# Substitutions in a minibinder against an HK97 gp10 family phage protein

The starting design is an 88-residue helical minibinder that lays its first helix across the target, an HK97 gp10 family phage protein from Lachnospiraceae.

Target: MAKFDVDMGGFDDLLENLDLLDRGEVEEKMLKAGEQILERSVKSHAAAHVKTGAMAASIKSTGVKKQGDGKYLVVRPTGKDKKGVRNMEKMAYLEFGTYKQAATPTLTPAVKESENAVLEAMQKAFDEETEGMKL

Starting design: SEDEEEVLEGIYLVLLAILEEIRINTAVYDIGIRIYRKLLRVMEGESEAIDEVIEDLEEMERLAKDPELIREAIRNAKRIKRLLERMQ

The two are predicted to dock like this:
Amino acid sequence: MAKFDVDMGGFDDLLENLDLLDRGEVEEKMLKAGEQILERSVKSHAAAHVKTGAMAASIKSTGVKKQGDGKYLVVRPTGKDKKGVRNMEKMAYLEFGTYKQAATPTLTPAVKESENAVLEAMQKAFDEETEGMKL
Amino acid sequence: SEDEEEVLEGIYLVLLAILEEIRINTAVYDIGIRIYRKLLRVMEGESEAIDEVIEDLEEMERLAKDPELIREAIRNAKRIKRLLERMQ
Repeated sequence: MAKFDVDMGGFDDLLENLDLLDRGEVEEKMLKAGEQILERSVKSHAAAHVKTGAMAASIKSTGVKKQGDGKYLVVRPTGKDKKGVRNMEKMAYLEFGTYKQAATPTLTPAVKESENAVLEAMQKAFDEETEGMKL
Repeated sequence: SEDEEEVLEGIYLVLLAILEEIRINTAVYDIGIRIYRKLLRVMEGESEAIDEVIEDLEEMERLAKDPELIREAIRNAKRIKRLLERMQ
């Protein structure tokens, strides 16, 4: 999934011992640590499906956002092509297909390929941030 | 516009949740396709289609292997509805 939060990989158990303020800071650092890894994977997979990479080049992270008392980020296409078609629609057409076009999933493989590296980066960020809190 | 971008982001979040539930539960595939098509209608300006999306998400929630994933999608769809109403 190109949306990720700390529940991915079971990190919520590690965070239970922190108060809400400290949890928020650790969550943000963990998400930032995985952000570029995920973004690079999604761009790479999107570029493989098109002759020109305009949609792939439009792929960006939202940065860390809040939803309730949790945090997340989303890697997705931005903007429109020169015909006014949204790049997000083009990505959705690849993932789900249309009545004229069979599905050629892009986001699902990008997440699976990068998942271990993202989780490793998140774990490293958790370890570094919680060690600093002990000092 | 910032509201239009927030609507599109919310739609993308709903699509991602549907894809994940379909991956672990193929029984909801047809419901997922219905939701996808209705979200395309919302993107094209048919704001009222968002109510149909919410109804289909509630159906998917009842059949879901991961109901919490779909509840989050419902919350996102309701936020989209509020944004669409404000934009009118």

On binder helix 1, Glu4 pairs with target Arg86, and Glu6 and Glu9 with target Lys65. Binder Tyr12 and Leu13 cover target Val74, while binder Leu15, Ile18 and Leu19 gather around target Phe96. Helix 2 lies along the target's Glu89 to Phe96 stretch, and helix 4 reaches target Lys3. All structures and binding outcomes here are computed, not measured.

Each variant is built on the best design so far, called the reference.

## E9D

Is E9D an upgrade or a downgrade for binding?

Result: A large predicted upgrade, and the new reference. Binder Glu9 pairs only with target Lys65, whereas Asp9 also engages target Arg76. Binder Glu5 gains a salt bridge to that arginine, and binder Ile11 meets target Met88. The shorter acid may seat helix 1 better against this basic patch.

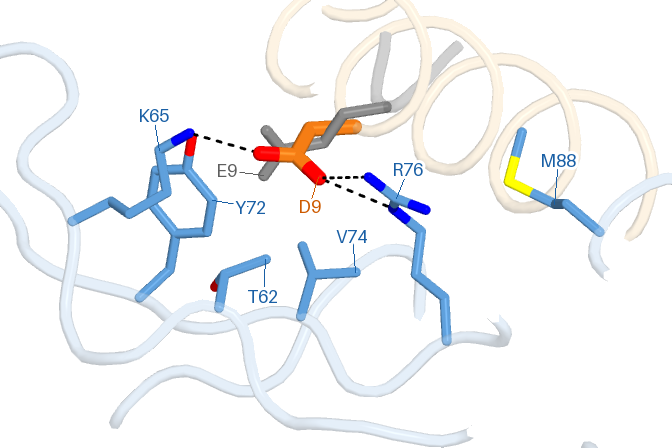
E9D, with the old side chain gray, the new one orange and target residues, including Lys65 and Arg76, blue. Dashes in these pictures mark polar contacts in a single prediction; the text goes by what most predictions agree on, which may be fewer bonds.

## I11W

How does I11W alter the interaction with the target?

Result: The modelled interaction is diminished, so the reference stands. On helix 1, Ile11 rests against target Met88, but tryptophan contacts target Ala92 instead. Binder Glu20 also loses hydrogen bonds to the target's N-terminal backbone, suggesting that the bulky ring shifts the helix.

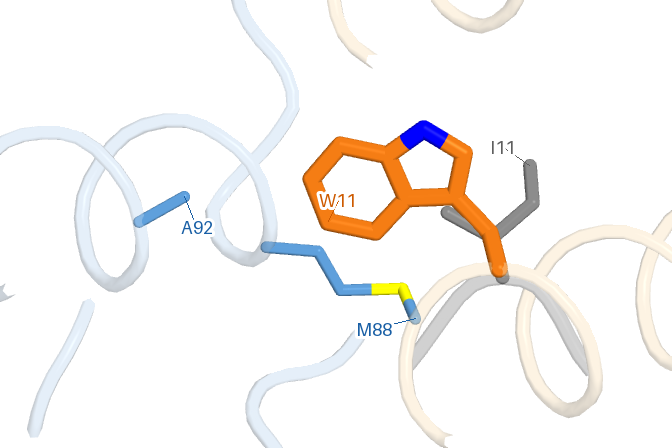
I11W beside target Met88 and Ala92.

## L13A

Does L13A reduce binding?

Result: Yes, predicted binding falls sharply, and Leu13 stays. This helix 1 leucine nestles against target Lys3 and Val74. With alanine, the binder cannot be placed reliably, plausibly because a methyl group leaves that space unfilled.

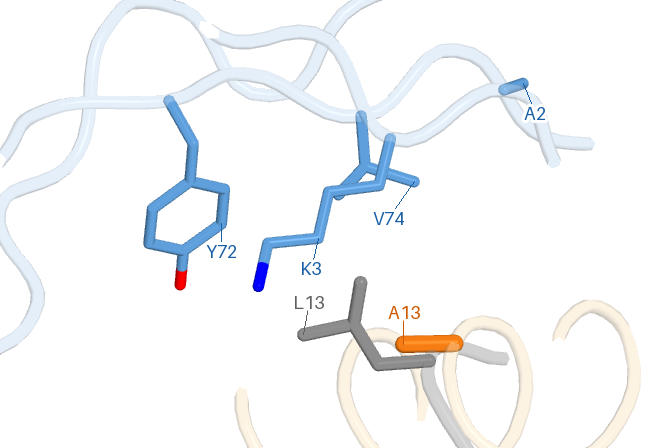
L13A with target Lys3, Tyr72 and Val74.

## E4Y and Y12M

What binding outcome is expected from E4Y with Y12M?

Result: Likely much impaired relative to the reference, so neither is kept. On helix 1, Tyr4 replaces the salt bridge to target Arg86 with packing and a hydrogen bond. Binder Met12 retains most of tyrosine's packing but loses its hydrogen bond to the backbone of target Val75. Either substitution could be responsible.

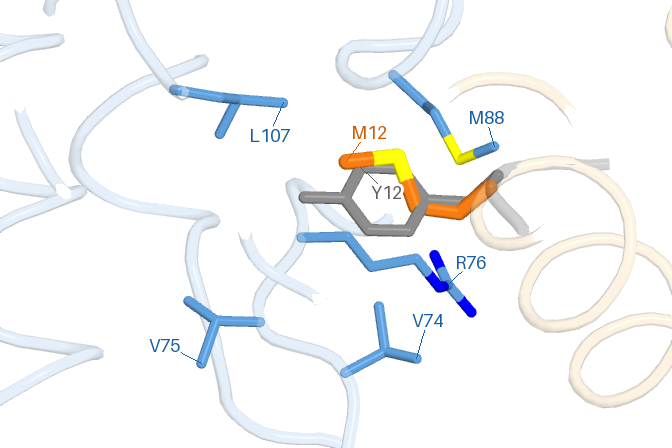
Y12M among target Val74, Val75, Arg76, Met88 and Leu107.

## E6H

Does E6H improve binding?

Result: No, it makes predicted binding worse and is dropped. In the reference, Glu6 on helix 1 has no consistent partner, and histidine only grazes target Lys65. Removing negative charge near that lysine may matter, but the direct contacts explain little.

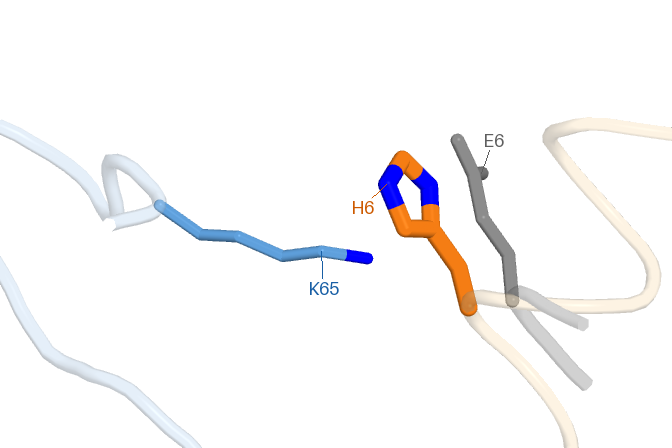
E6H near target Lys65.

## L8M and I33M

Is L8M with I33M an upgrade or a downgrade?

Result: A predicted upgrade, and both enter the reference. On helix 1, Met8 keeps leucine's contacts with target Arg86 and Met88. On helix 2, Met33 settles against target Phe96, which isoleucine only brushes. Methionine's longer reach may help, though neither substitution is tested alone.

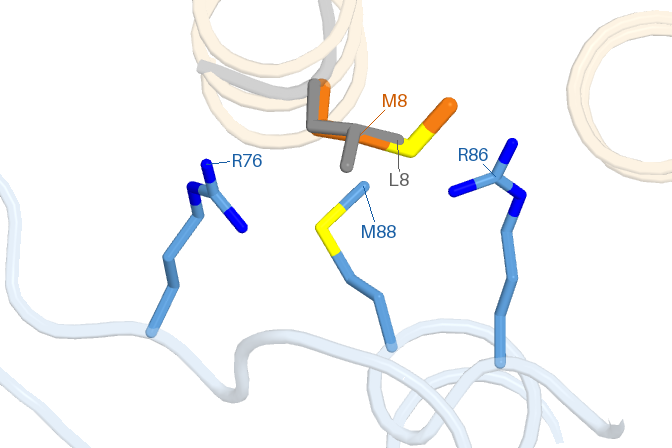
L8M with target Arg76, Arg86 and Met88.

## Y36S

What does Y36S do to the interaction?

Result: The computed interaction is diminished, and Tyr36 is retained. From helix 2, tyrosine lies against target Ala92 and Phe96 and hydrogen-bonds to the backbone of target Gly97. Serine keeps only the Phe96 contact, apparently being too short for the rest.

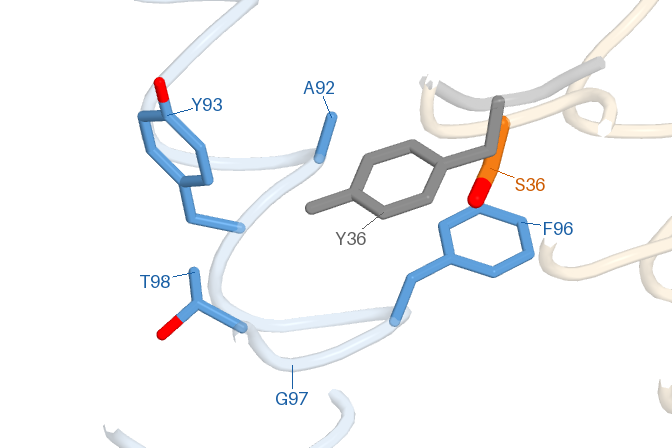
Y36S with target Ala92, Phe96 and Gly97.

## M8E and D9W

Does M8E with D9W reduce binding?

Result: Yes, predicted binding drops steeply, and both are discarded. No dependable bound arrangement emerges. In the reference, binder Met8 lies against target Arg86 and Met88, and binder Asp9 pairs with target Lys65 and Arg76. Charging a packing position and replacing an acid with a large ring could each disrupt helix 1's fit.

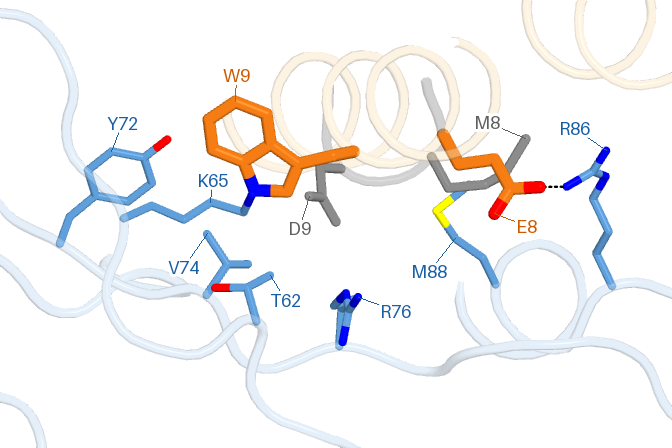
M8E and D9W with target Lys65, Arg76, Arg86 and Met88.

## Y12A

How is Y12A expected to compare with the reference?

Result: Binding is likely improved, and Ala12 is carried forward. Binder Tyr12 touches target Val74, Val75, Arg76, Met88 and Leu107, while alanine keeps only Met88 and gives up the backbone hydrogen bond. Elsewhere, binder Glu6 gains a salt bridge to target Lys65, and binder Leu15 reaches target Met1. A smaller side chain may let the rest of helix 1 settle better.

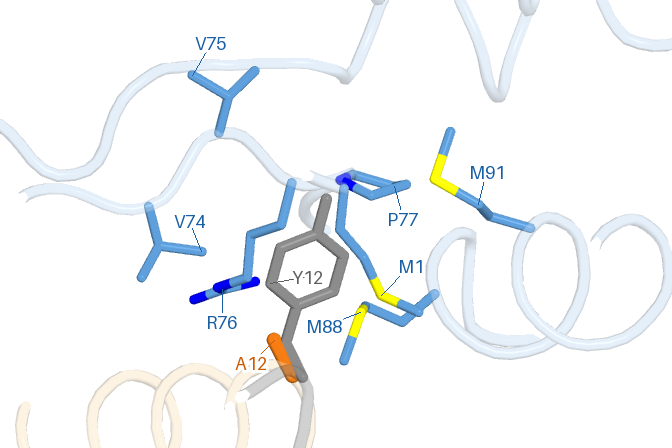
Y12A with target Val74, Arg76 and Met88.

## E5D and D9Q

Does E5D with D9Q improve binding?

Result: No, predicted binding is far worse, and the reference is unchanged. Binder Glu5 and Asp9 both pair with target Arg76, and Asp9 also with target Lys65. Shortening one acid and neutralizing the other may undo this network, although the variant's placement is too uncertain to show it.

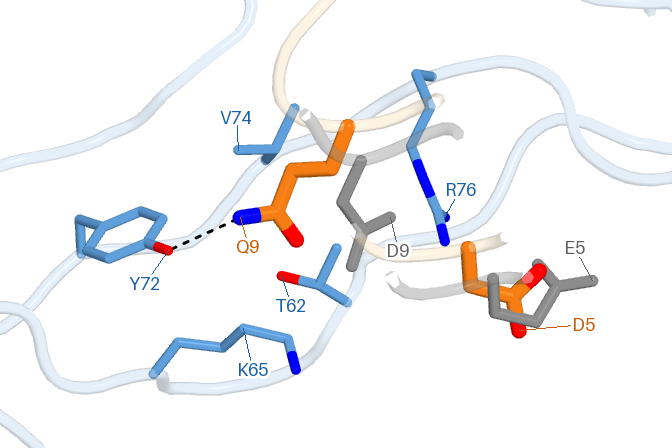
E5D and D9Q near target Lys65 and Arg76.

## E72V

Is E72V an upgrade or a downgrade?

Result: Neither; it is predicted to be a sideways move and is not adopted. On helix 4, Glu72 forms a salt bridge with target Lys3 and a hydrogen bond with target Gln67. Valine merely skims Gln67, so these polar contacts seem to add little.

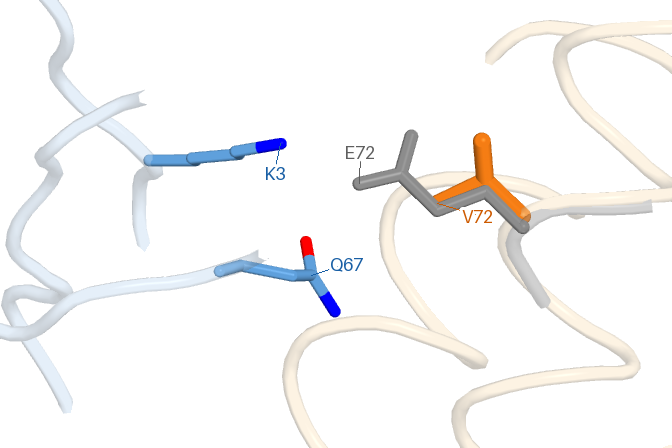
E72V beside target Lys3 and Gln67.

## D9W and L15M

How does D9W with L15M alter the interaction?

Result: The modelled interaction is greatly diminished, and neither is kept. The variant has no trustworthy docked position. It removes the acid that pairs with target Lys65 and Arg76 and alters the leucine touching target Met1 and Phe96. Every variant that replaces binder Asp9 fares badly, but each carries a second substitution.

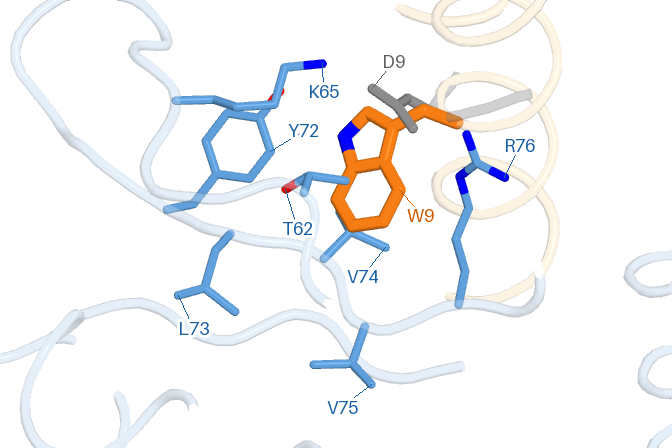
D9W, overlaid on the earlier design's pose, with target Lys65, Val74 and Arg76.

## N76K

Does N76K reduce binding?

Result: Yes, by a large predicted margin, so Asn76 stays. This helix 4 asparagine lightly touches target Gln67, and lysine adds only a glancing contact with target Tyr72. Binder Glu6 loses its salt bridge to target Lys65. Extra positive charge near a basic surface may be unfavorable, but the contacts hardly explain so large an effect.

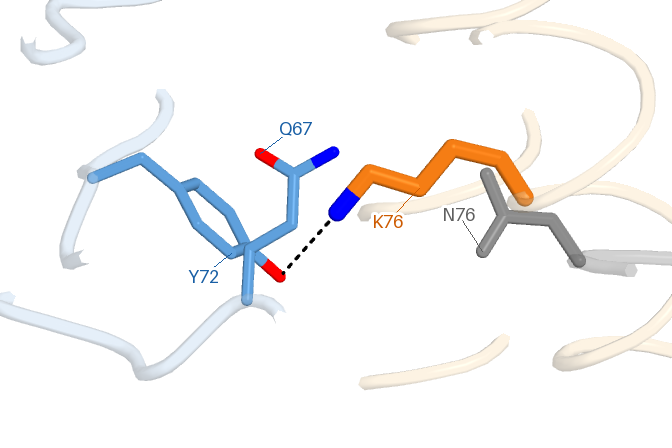
N76K beside target Gln67 and Tyr72.

## E5S and A12G

What binding outcome is expected from E5S with A12G?

Result: Likely impaired relative to the reference, which stands. Binder Ser5 hydrogen-bonds to target Arg76 but cannot supply glutamate's salt bridge. Binder Gly12 loses most of alanine's contact with target Met88 and may loosen helix 1. Their contributions cannot be separated.

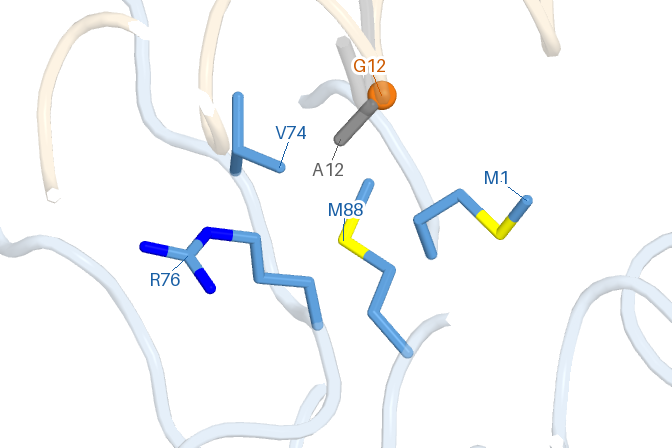
A12G with target Met1 and Met88.

## L15V and L19H

Does L15V with L19H improve binding?

Result: No, computed binding is much worse, and both are dropped. On helix 1, Val15 still touches target Met1 and Phe96. Binder His19 keeps target Phe96 but trades target Glu95 for Pro105 and a hydrogen bond to Thr108. Binder Ala12, Tyr36 and Met43 each lose contacts, suggesting a wider disturbance.

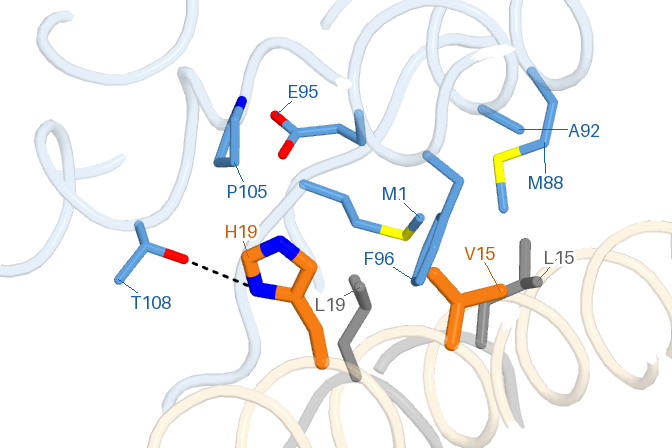
L15V and L19H with target Met1, Phe96, Pro105 and Thr108.

## I11L and M43E

Is I11L with M43E an upgrade or a downgrade?

Result: A large predicted downgrade, and neither is adopted. In the reference, binder Ile11 meets target Met88, and Met43 on helix 2 lies across target Arg86, Met88 and Glu89. Glutamate might be repelled by Glu89, but the variant's bound geometry is unresolved and I11L may contribute.

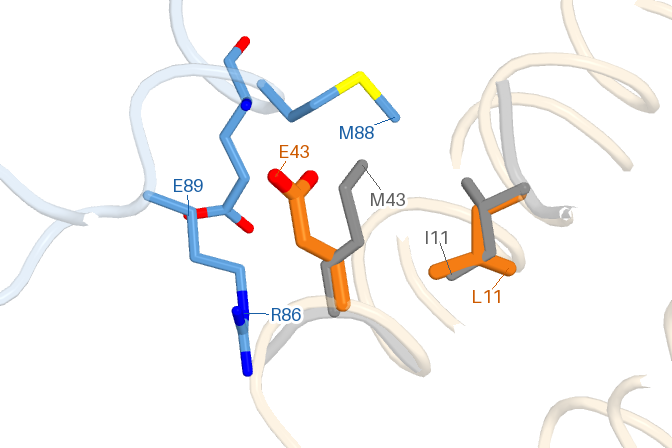
I11L and M43E, overlaid on the earlier design's pose, with target Arg86, Met88 and Glu89.

## L15V

How does L15V alone alter the interaction?

Result: The predicted interaction is greatly diminished, and Leu15 stays. Valine keeps leucine's partners, target Met1 and Phe96, while binder Met43 loses its packing against target Arg86. L15V thus suffices for a large loss without L19H. The contacts reveal little, but valine's shorter reach and lower helix propensity are plausible causes.

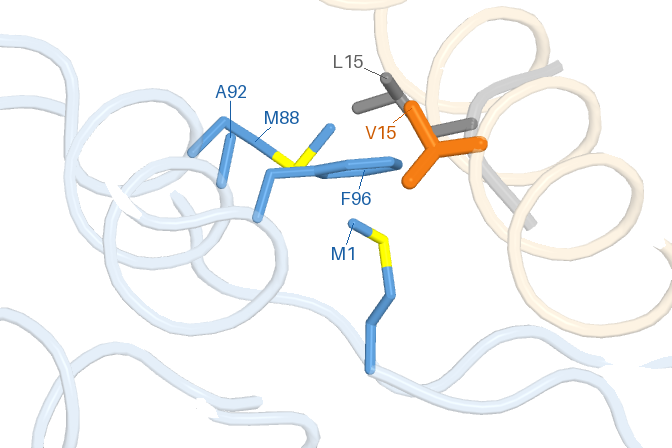
L15V with target Met1 and Phe96.

## E4W and I11Y

Does E4W with I11Y reduce binding?

Result: Yes, modelled binding falls heavily, and neither is kept. Binder Trp4 leans on target Arg86 without glutamate's salt bridge, and binder Tyr11 scarcely contacts target Met88, where isoleucine packs. Lost charge pairing and a poorly fitting ring could both contribute.

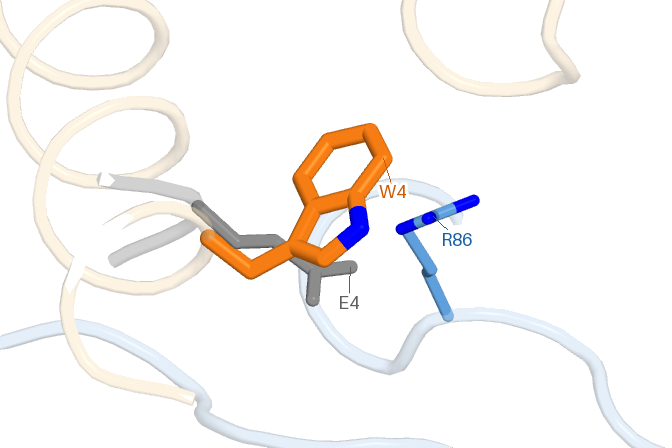
E4W beside target Arg86.

## The final design

The best design is the Y12A variant, which also carries L8M, E9D and I33M. Its predicted binding is far better than the starting design's, and its interface is modelled with confidence.

Final design: SEDEEEVMDGIALVLLAILEEIRINTAVYDIGMRIYRKLLRVMEGESEAIDEVIEDLEEMERLAKDPELIREAIRNAKRIKRLLERMQ

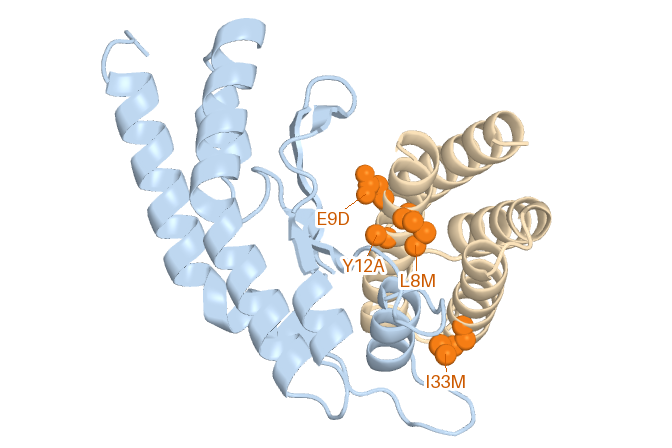
The final complex, with the target pale blue, the binder pale orange and side chains that differ from the start as orange spheres.

## What this target wants

The predictions favor acids early in binder helix 1, facing target Lys65, Arg76 and Arg86. Asp9 has the clearest support, followed by Glu6; the evidence for Glu4 and Glu5 comes from paired substitutions.

They also favor hydrophobic packing by binder Leu13, Leu15, Ile11 and Tyr36, with small alanine at position 12. Methionines at binder positions 8, 33 and 43 appear suitable, though none is tested alone. Binder Glu72 seems dispensable.

On the binder, the predictions argue against aromatic bulk at position 11, shorter side chains at 13, 15 or 36, lysine at 76, and removing the acids that face the target's basic patch.